Nanobody mutations against a creatininase family protein

Target, a creatininase family protein from Candidatus Altarchaeota: MDYVFFSVGSFEQHGPHLPYETDSLIADAVAKKVAKKIKAKVGGSIDVGVSTEHMDFPGTKTLSVGEFKKKITKTLDETPSAFFVNAHGGNNRVLDELRVPHVNLTRFFKPYDHAGEIETSIMLYINPRLVKKEGIRKHKFSWPDKPGWRMKDYSESGVLGDPTKADEKKGREYLQILVDKTIDTIRDGSIL

Starting nanobody, numbered sequentially along the chain: QVQLVESGGGLVQAGGSLRLSCAASGLKLSSKTTGWFRQAPGKEREFVAAIDFKGDIGYADSVKGRFTISRDNSKNTQYLQMNSLKPEDTAVYYCAAGYNMRYAKSGYYVYWGQGTQVTVSS

Predicted starting complex, target first:
Amino acid sequence: MDYVFFSVGSFEQHGPHLPYETDSLIADAVAKKVAKKIKAKVGGSIDVGVSTEHMDFPGTKTLSVGEFKKKITKTLDETPSAFFVNAHGGNNRVLDELRVPHVNLTRFFKPYDHAGEIETSIMLYINPRLVKKEGIRKHKFSWPDKPGWRMKDYSESGVLGDPTKADEKKGREYLQILVDKTIDTIRDGSIL
Amino acid sequence: QVQLVESGGGLVQAGGSLRLSCAASGLKLSSKTTGWFRQAPGKEREFVAAIDFKGDIGYADSVKGRFTISRDNSKNTQYLQMNSLKPEDTAVYYCAAGYNMRYAKSGYYVYWGQGTQVTVSS
Repeated sequence: MDYVFFSVGSFEQHGPHLPYETDSLIADAVAKKVAKKIKAKVGGSIDVGVSTEHMDFPGTKTLSVGEFKKKITKTLDETPSAFFVNAHGGNNRVLDELRVPHVNLTRFFKPYDHAGEIETSIMLYINPRLVKKEGIRKHKFSWPDKPGWRMKDYSESGVLGDPTKADEKKGREYLQILVDKTIDTIRDGSIL
Repeated sequence: QVQLVESGGGLVQAGGSLRLSCAASGLKLSSKTTGWFRQAPGKEREFVAAIDFKGDIGYADSVKGRFTISRDNSKNTQYLQMNSLKPEDTAVYYCAAGYNMRYAKSGYYVYWGQGTQVTVSS
């Protein structure tokens, strides 16, 4: 495999218990494990994405769609063999439309949560000291069901899911699923 | 804004030759996978030829030995030399560019020209 892996994430709220960098950290962990397993290189990261659905929450940063596209295409101009490992749902459609080599990790679970059991478990495994355990609680939420949705309309806390169900062992298992699904995507040629 | 503009199409007798050009703006072809597709009336768009971003070249079996793809990086233009033309080569020919190493399917490409008509009379 000639790919050079780039992690793609975000800088957005993840409830009271996870850092703003959660997506970027998960994408980086997957990219590094995939690269090691197939003897490929890691080239870098894109740590701010399209996070318009989270902009009602303090501290969230976003790129416009155009700015994000430009970062992706500039990376490919410099590294034509780039492969993007994306952990942020808001980036999914943009990467699909660019038809660049990528995976959208959030599509490997149905549903993929936001600072719930899945993401909290992965973070407990890869970076446990960044998880504020005292902030782990159940949250009232509903699943978004429309394009253009805003997180505050579905979750006052910004959490989608139940982080009280998270644990480190699940985190290891979930991370391995993301790694294995990424490798499968590369090998079977489903890079669209 | 990216544009791909084809030229060089037209009417030609069977056995004749045409050279298609595709001039690009807003996109550097030398670092991309670029190719030619064609679509005959009532048929699906089909792969003809491509050069990937490493410079490796592929052809559809139906055109091997008759068609030659090339790029001139200084002019940011790709070409399709079409020799020994047959009536079944009649189609609209499209220039395409994308970021994927793979090249033989239209779904790998994100930028498309408007197409140029090639008509081969018997």

All structures and binding effects here are computed predictions, not experimental measurements.

1. What do K54R in CDR2 and R102W in CDR3 do to the starting nanobody? Predicted binding is far weaker. Originally, Lys54 forms a salt bridge with target Asp2 and Arg102 rests against target Gly189, but the variant has no reliable placement. Arginine keeps the charge at 54, while tryptophan puts a bulky neutral ring at 102. Either could be responsible, and the starting design remains the parent.

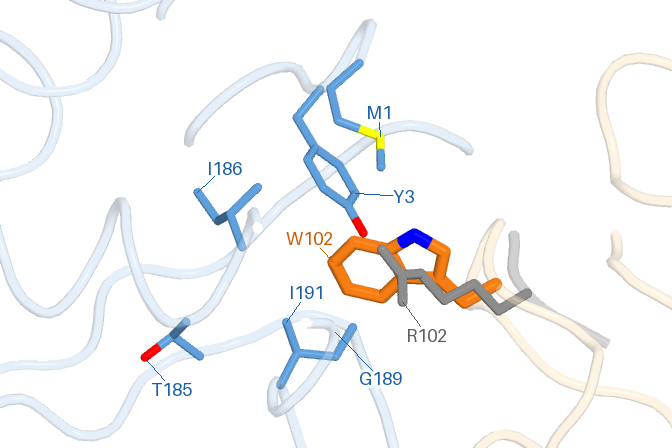
R102W, with the old side chain in gray, the new one in orange and target residues including Tyr3, Ile186 and Gly189 in blue. Here and below, any dashes link polar atoms that lie close in one sampled model; the description keeps to bonds found in a majority of the models.

2. How does S31T in CDR1 fare alongside N100H, S106E and Y108L in CDR3? The variant ranks higher and becomes the parent. Where Ser31 and Asn100 only grazed the target, Thr31 settles against its Pro80 and His100 against its Leu192. Leu108 reaches target Ile191 as well as Leu192, while position 106 still makes no lasting contact. Elsewhere, Arg102 gains target Leu192, Tyr99 loses target Thr73, and Gly107 loses its backbone hydrogen bond to target Arg99. Better coverage of the target's hydrophobic tail may explain the gain, though no mutation is isolated.

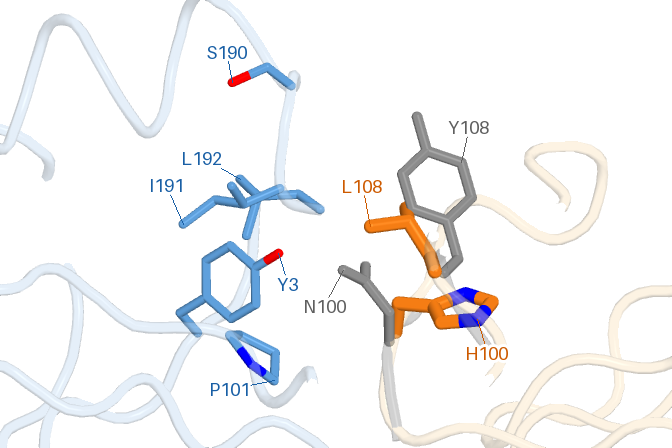
N100H and Y108L near target Pro101, Ile191 and Leu192.

3. What is the effect of V110T in CDR3? It is predicted to boost binding and is kept. Valine lay against target Leu98 and Arg99. Threonine, similar in shape, still touches Leu98 and adds a hydrogen bond to its backbone, a likely source of the gain. The Gly107 bond to target Arg99 returns as the Tyr109 backbone bond to that residue disappears, and Arg102 and Leu108 release target Leu192 and Ile191, respectively.

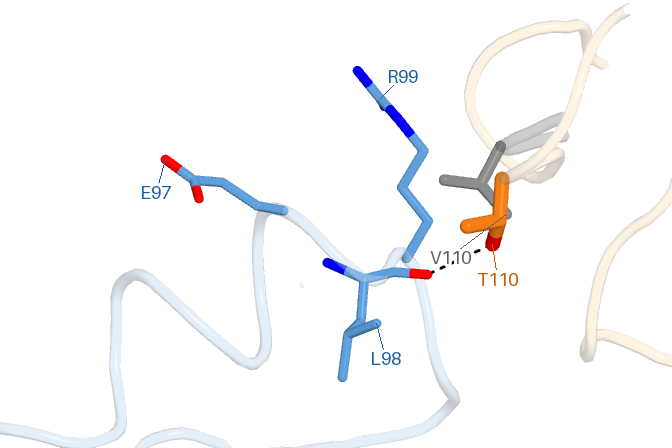
V110T beside target Glu97, Leu98 and Arg99.

4. How does G107A in CDR3 compare with the parent? It is predicted to be harmless, ranking about the same, and glycine stays. Both residues bond to target Arg99 through their backbone, so the added methyl group seems to fit without contributing.

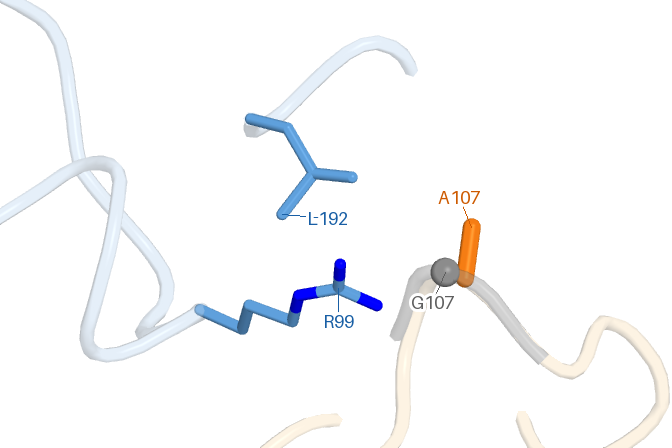
G107A with target Arg99 and Leu192.

5. What happens with Y99K in CDR3? It is predicted to diminish binding greatly and is dropped. Tyr99 lies against target Leu76 and Val100, whereas the lysine variant finds no convincing binding position. A flexible, charged side chain is probably a poor replacement for an aromatic ring on this hydrophobic patch.

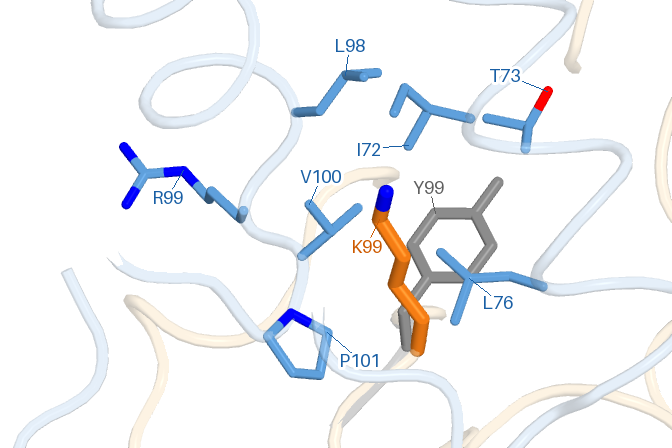
Y99K laid onto the parent's pose, near target Leu76 and Val100.

6. Where does a variant with T31S in CDR1 and Y99R, L108I and Y109W in CDR3 rank? Far lower, so the parent stands. The parent's Thr31, Leu108 and Tyr109 only brush the target, while Tyr99 covers the hydrophobic patch. The variant cannot be placed reliably. Another charge at 99 is a plausible cause, but the other mutations may contribute.

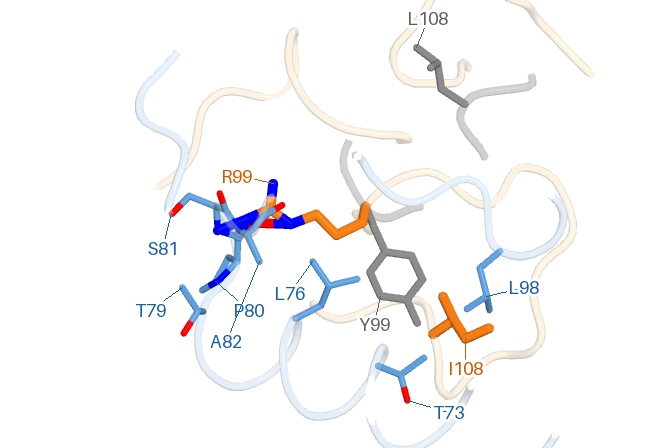
Y99R and L108I with target residues including Leu76, Pro80 and Leu98.

7. How do L108Y and T110L in CDR3 fare together? They come out far behind in the prediction and are discarded. Leu108 hardly reached target Arg99, whereas Tyr108 touches target Ile191 and bonds to the backbone of target Gly189. Met101 also gains contact with target Tyr3, and Arg102 bonds to the backbone of target Ile186. However, Leu110 touches target Leu98 without threonine's hydrogen bond, and His100 loses its bond to the backbone of target Arg99. These losses may outweigh the new contacts.

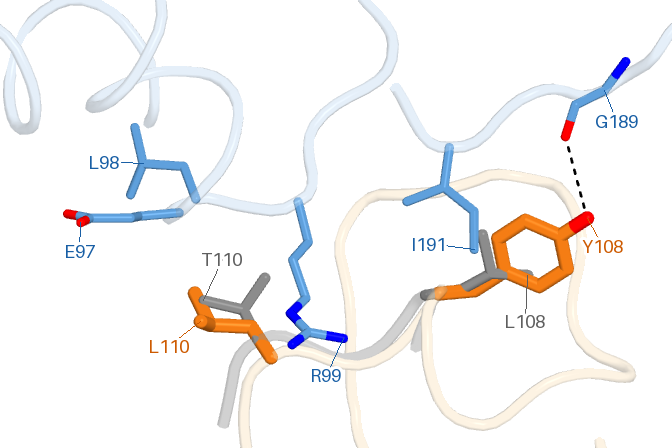
L108Y and T110L with target Leu98, Arg99, Gly189 and Ile191.

8. What follows from F53L in CDR2 with L108R in CDR3? Predicted binding is weaker, and neither is kept. Phe53 spans target Pro80 and Ser81, but leucine reaches only Pro80. Arg108 engages more than leucine did, bonding to the backbone of target Gly189 and touching target Leu192. That may not compensate for the missing ring, though the effects are not separated.

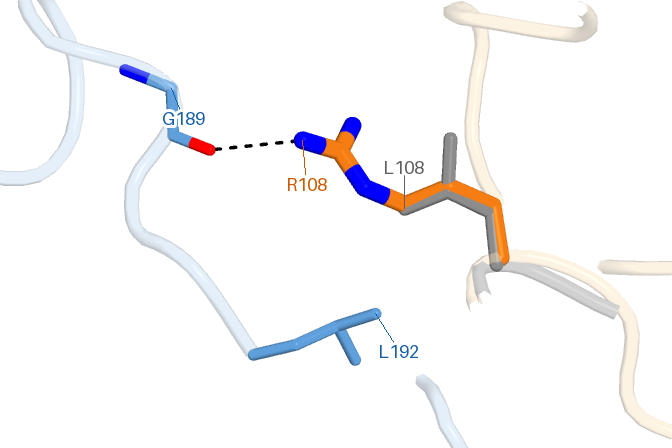
L108R beside target Gly189 and Leu192.

9. What does F53V in CDR2 do alone? It is predicted to be harmful, so Phe53 stays. Valine also holds target Pro80 and loses Ser81, while Met101 picks up target Tyr3. Aromatic rings stack well on proline, and a small aliphatic side chain probably covers too little of this loop.

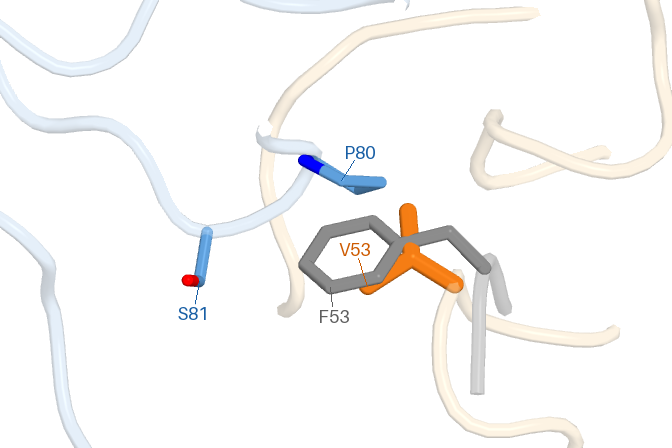
F53V beside target Pro80 and Ser81.

10. How does F53L in CDR2 combine with Y99D, R102L and G107S in CDR3? The variant ranks far lower and is set aside. It has no dependable bound arrangement, whereas all four parent residues engage the target, including Arg102, which bonds to the backbone of target Gly189. Aspartate facing the hydrophobic patch is a likely liability, but its share is unknown.

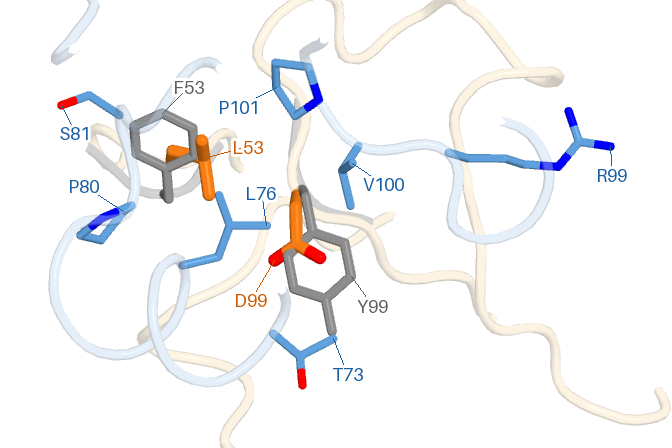
Y99D and F53L laid onto the parent's pose, near target Leu76, Pro80, Ser81 and Val100.

11. What about F53V in CDR2 with Y99I, R102Y and Y109Q in CDR3? Together they are predicted to diminish binding sharply, and the parent is unchanged. The side chains that met target Pro80, Leu76 and Gly189 are all replaced, and no credible complex emerges. Isoleucine keeps position 99 hydrophobic, but the accompanying mutations prevent a verdict on whether that could suffice.

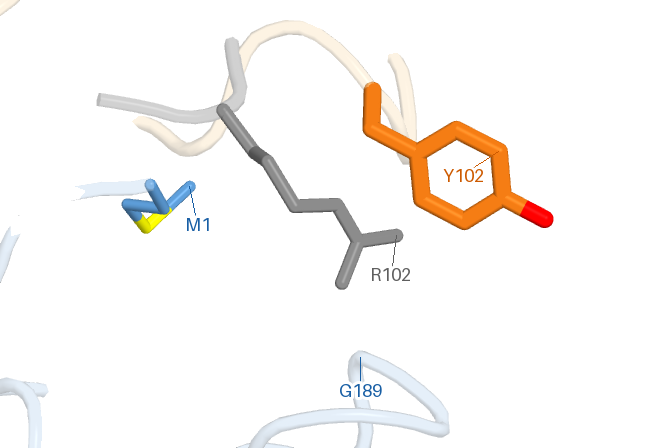
R102Y laid onto the parent's pose, near target Met1 and Gly189.

12. How does Y99N in CDR3 fare? Predicted binding is much weaker, and tyrosine is retained. Without the ring against target Leu76 and Val100, the nanobody's placement becomes uncertain. Asparagine is neutral, so loss of a broad hydrophobic surface fits both this result and Y99K better than charge alone does.

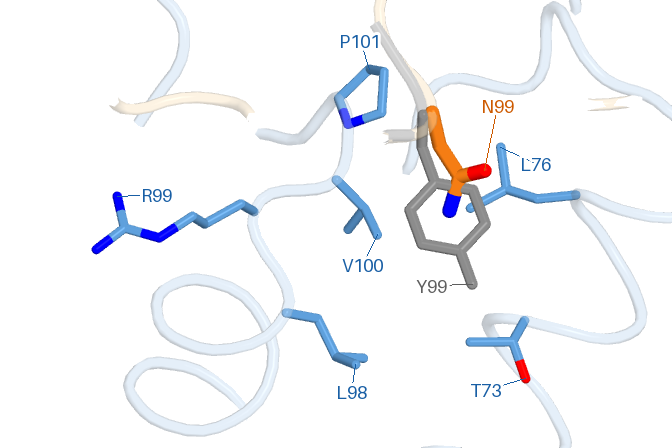
Y99N laid onto the parent's pose, near target Leu76 and Val100.

13. What does Y109S in CDR3 do? It is predicted to be very harmful and is rejected. Tyr109 only skims target Arg99, yet the serine variant has no reliable placement. The contacts do not explain this, although the ring might support the shape of CDR3.

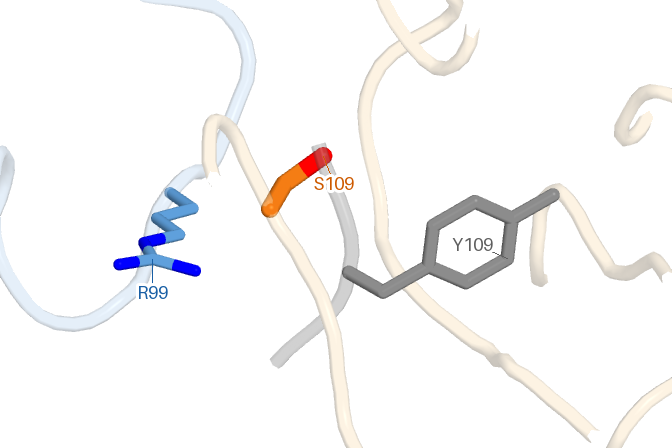
Y109S with target Arg99.

14. Where do Y99P and L108F in CDR3 leave the design? It comes out far behind in the prediction, so both are dropped. Leu108 had little contact to lose, but proline removes the ring lying on target Leu76 and Val100 and restricts the backbone. That could explain why no clear binding position is found, though Phe108 may contribute.

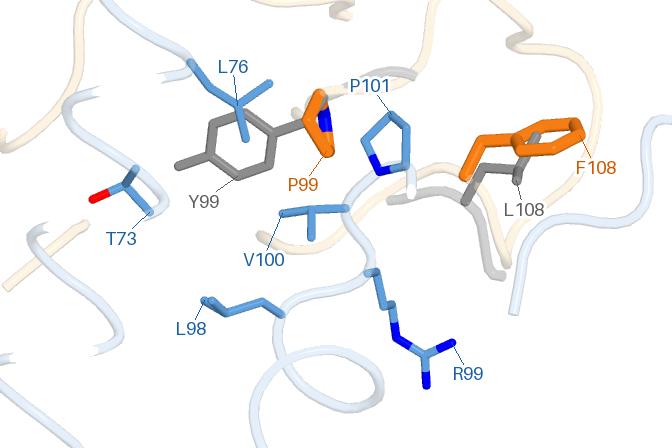
Y99P and L108F laid onto the parent's pose, near target Leu76, Arg99 and Val100.

15. What is the effect of D52N and D56N in CDR2? The pair is predicted to be helpful, and the variant becomes the parent. Neither position makes lasting contact before or after, so direct contacts offer no explanation. Removing negative charge might ease repulsion from target Asp2 and Asp77 or steady the binder's loop.

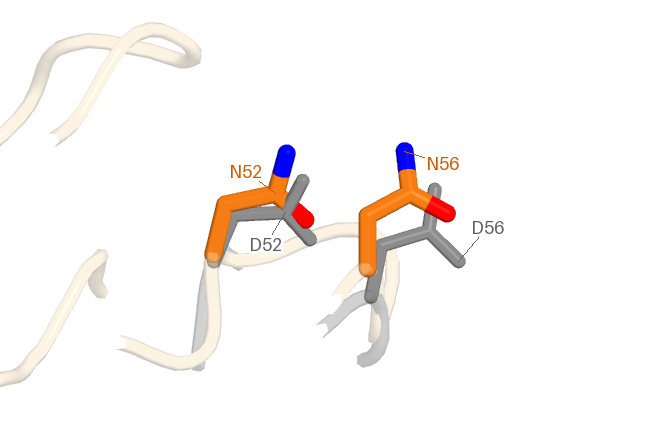
D52N and D56N, with no target residue close enough to be drawn.

16. How does T110I in CDR3 compare with this parent? It ranks lower, and threonine stays. Isoleucine touches target Leu98 and Arg99, and Tyr109 regains its backbone bond to the latter, but the hydrogen bond to the Leu98 backbone is gone. As V110T suggested, a hydroxyl seems worth more here than extra hydrophobic surface.

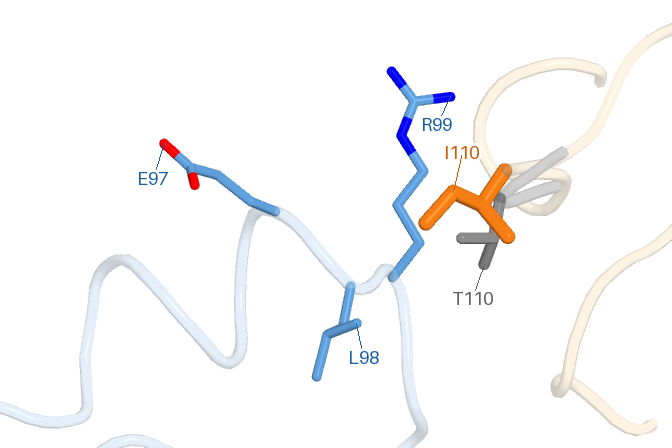
T110I beside target Glu97, Leu98 and Arg99.

17. What happens with F53Y in CDR2 and T110L in CDR3? Predicted binding is weaker, and neither is adopted. Tyr53 preserves the contacts with target Pro80 and Ser81, while Leu110 touches target Leu98 without bonding to it. His100 also loses target Ile191, and Gly107 its bond to target Arg99. The T110I result makes position 110 the likelier cause, without clearing F53Y.

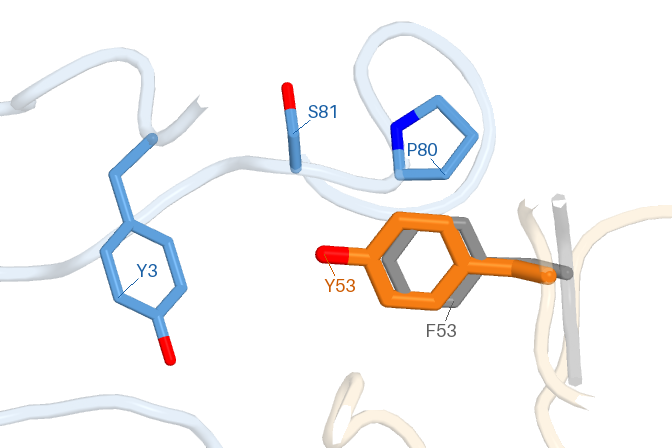
F53Y with target Tyr3, Pro80 and Ser81.

The best design is variant 15, which carries S31T, D52N, D56N, N100H, S106E, Y108L and V110T. It ranks far higher than the start, and its interface is predicted with confidence.

Final sequence: QVQLVESGGGLVQAGGSLRLSCAASGLKLSTKTTGWFRQAPGKEREFVAAINFKGNIGYADSVKGRFTISRDNSKNTQYLQMNSLKPEDTAVYYCAAGYHMRYAKEGLYTYWGQGTQVTVSS

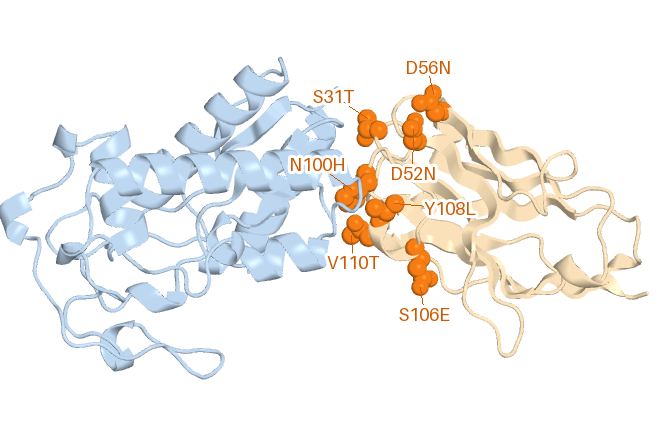
The final complex, with the target in pale blue, the binder in pale orange and side chains that differ from the start as orange spheres.

Against this target, the predictions favor aromatic rings at binder positions 99 and 53: tyrosine on target Leu76 and Val100, and phenylalanine on target Pro80 and Ser81. At 110 they favor threonine, whose hydroxyl can bond to the backbone of target Leu98.

Around these, the best design keeps salt bridges from Lys32 and Lys54 to target Asp77 and Asp2. Hydrogen bonds involving backbone atoms link His100 and Gly107 to target Arg99, and Arg102 to target Gly189, with alanine also tolerated at 107. Thr31 rests on target Pro80, His100 on target Pro101 and Ile191, and Met101 on target Asp2. Thr31, His100, Glu106 and Leu108 are supported only as a group, as are Asn52 and Asn56.

The predictions argue against charged or small polar residues at 99, smaller aliphatic ones at 53 and purely hydrophobic ones at 110. They also favor keeping Tyr109, however little it touches the target.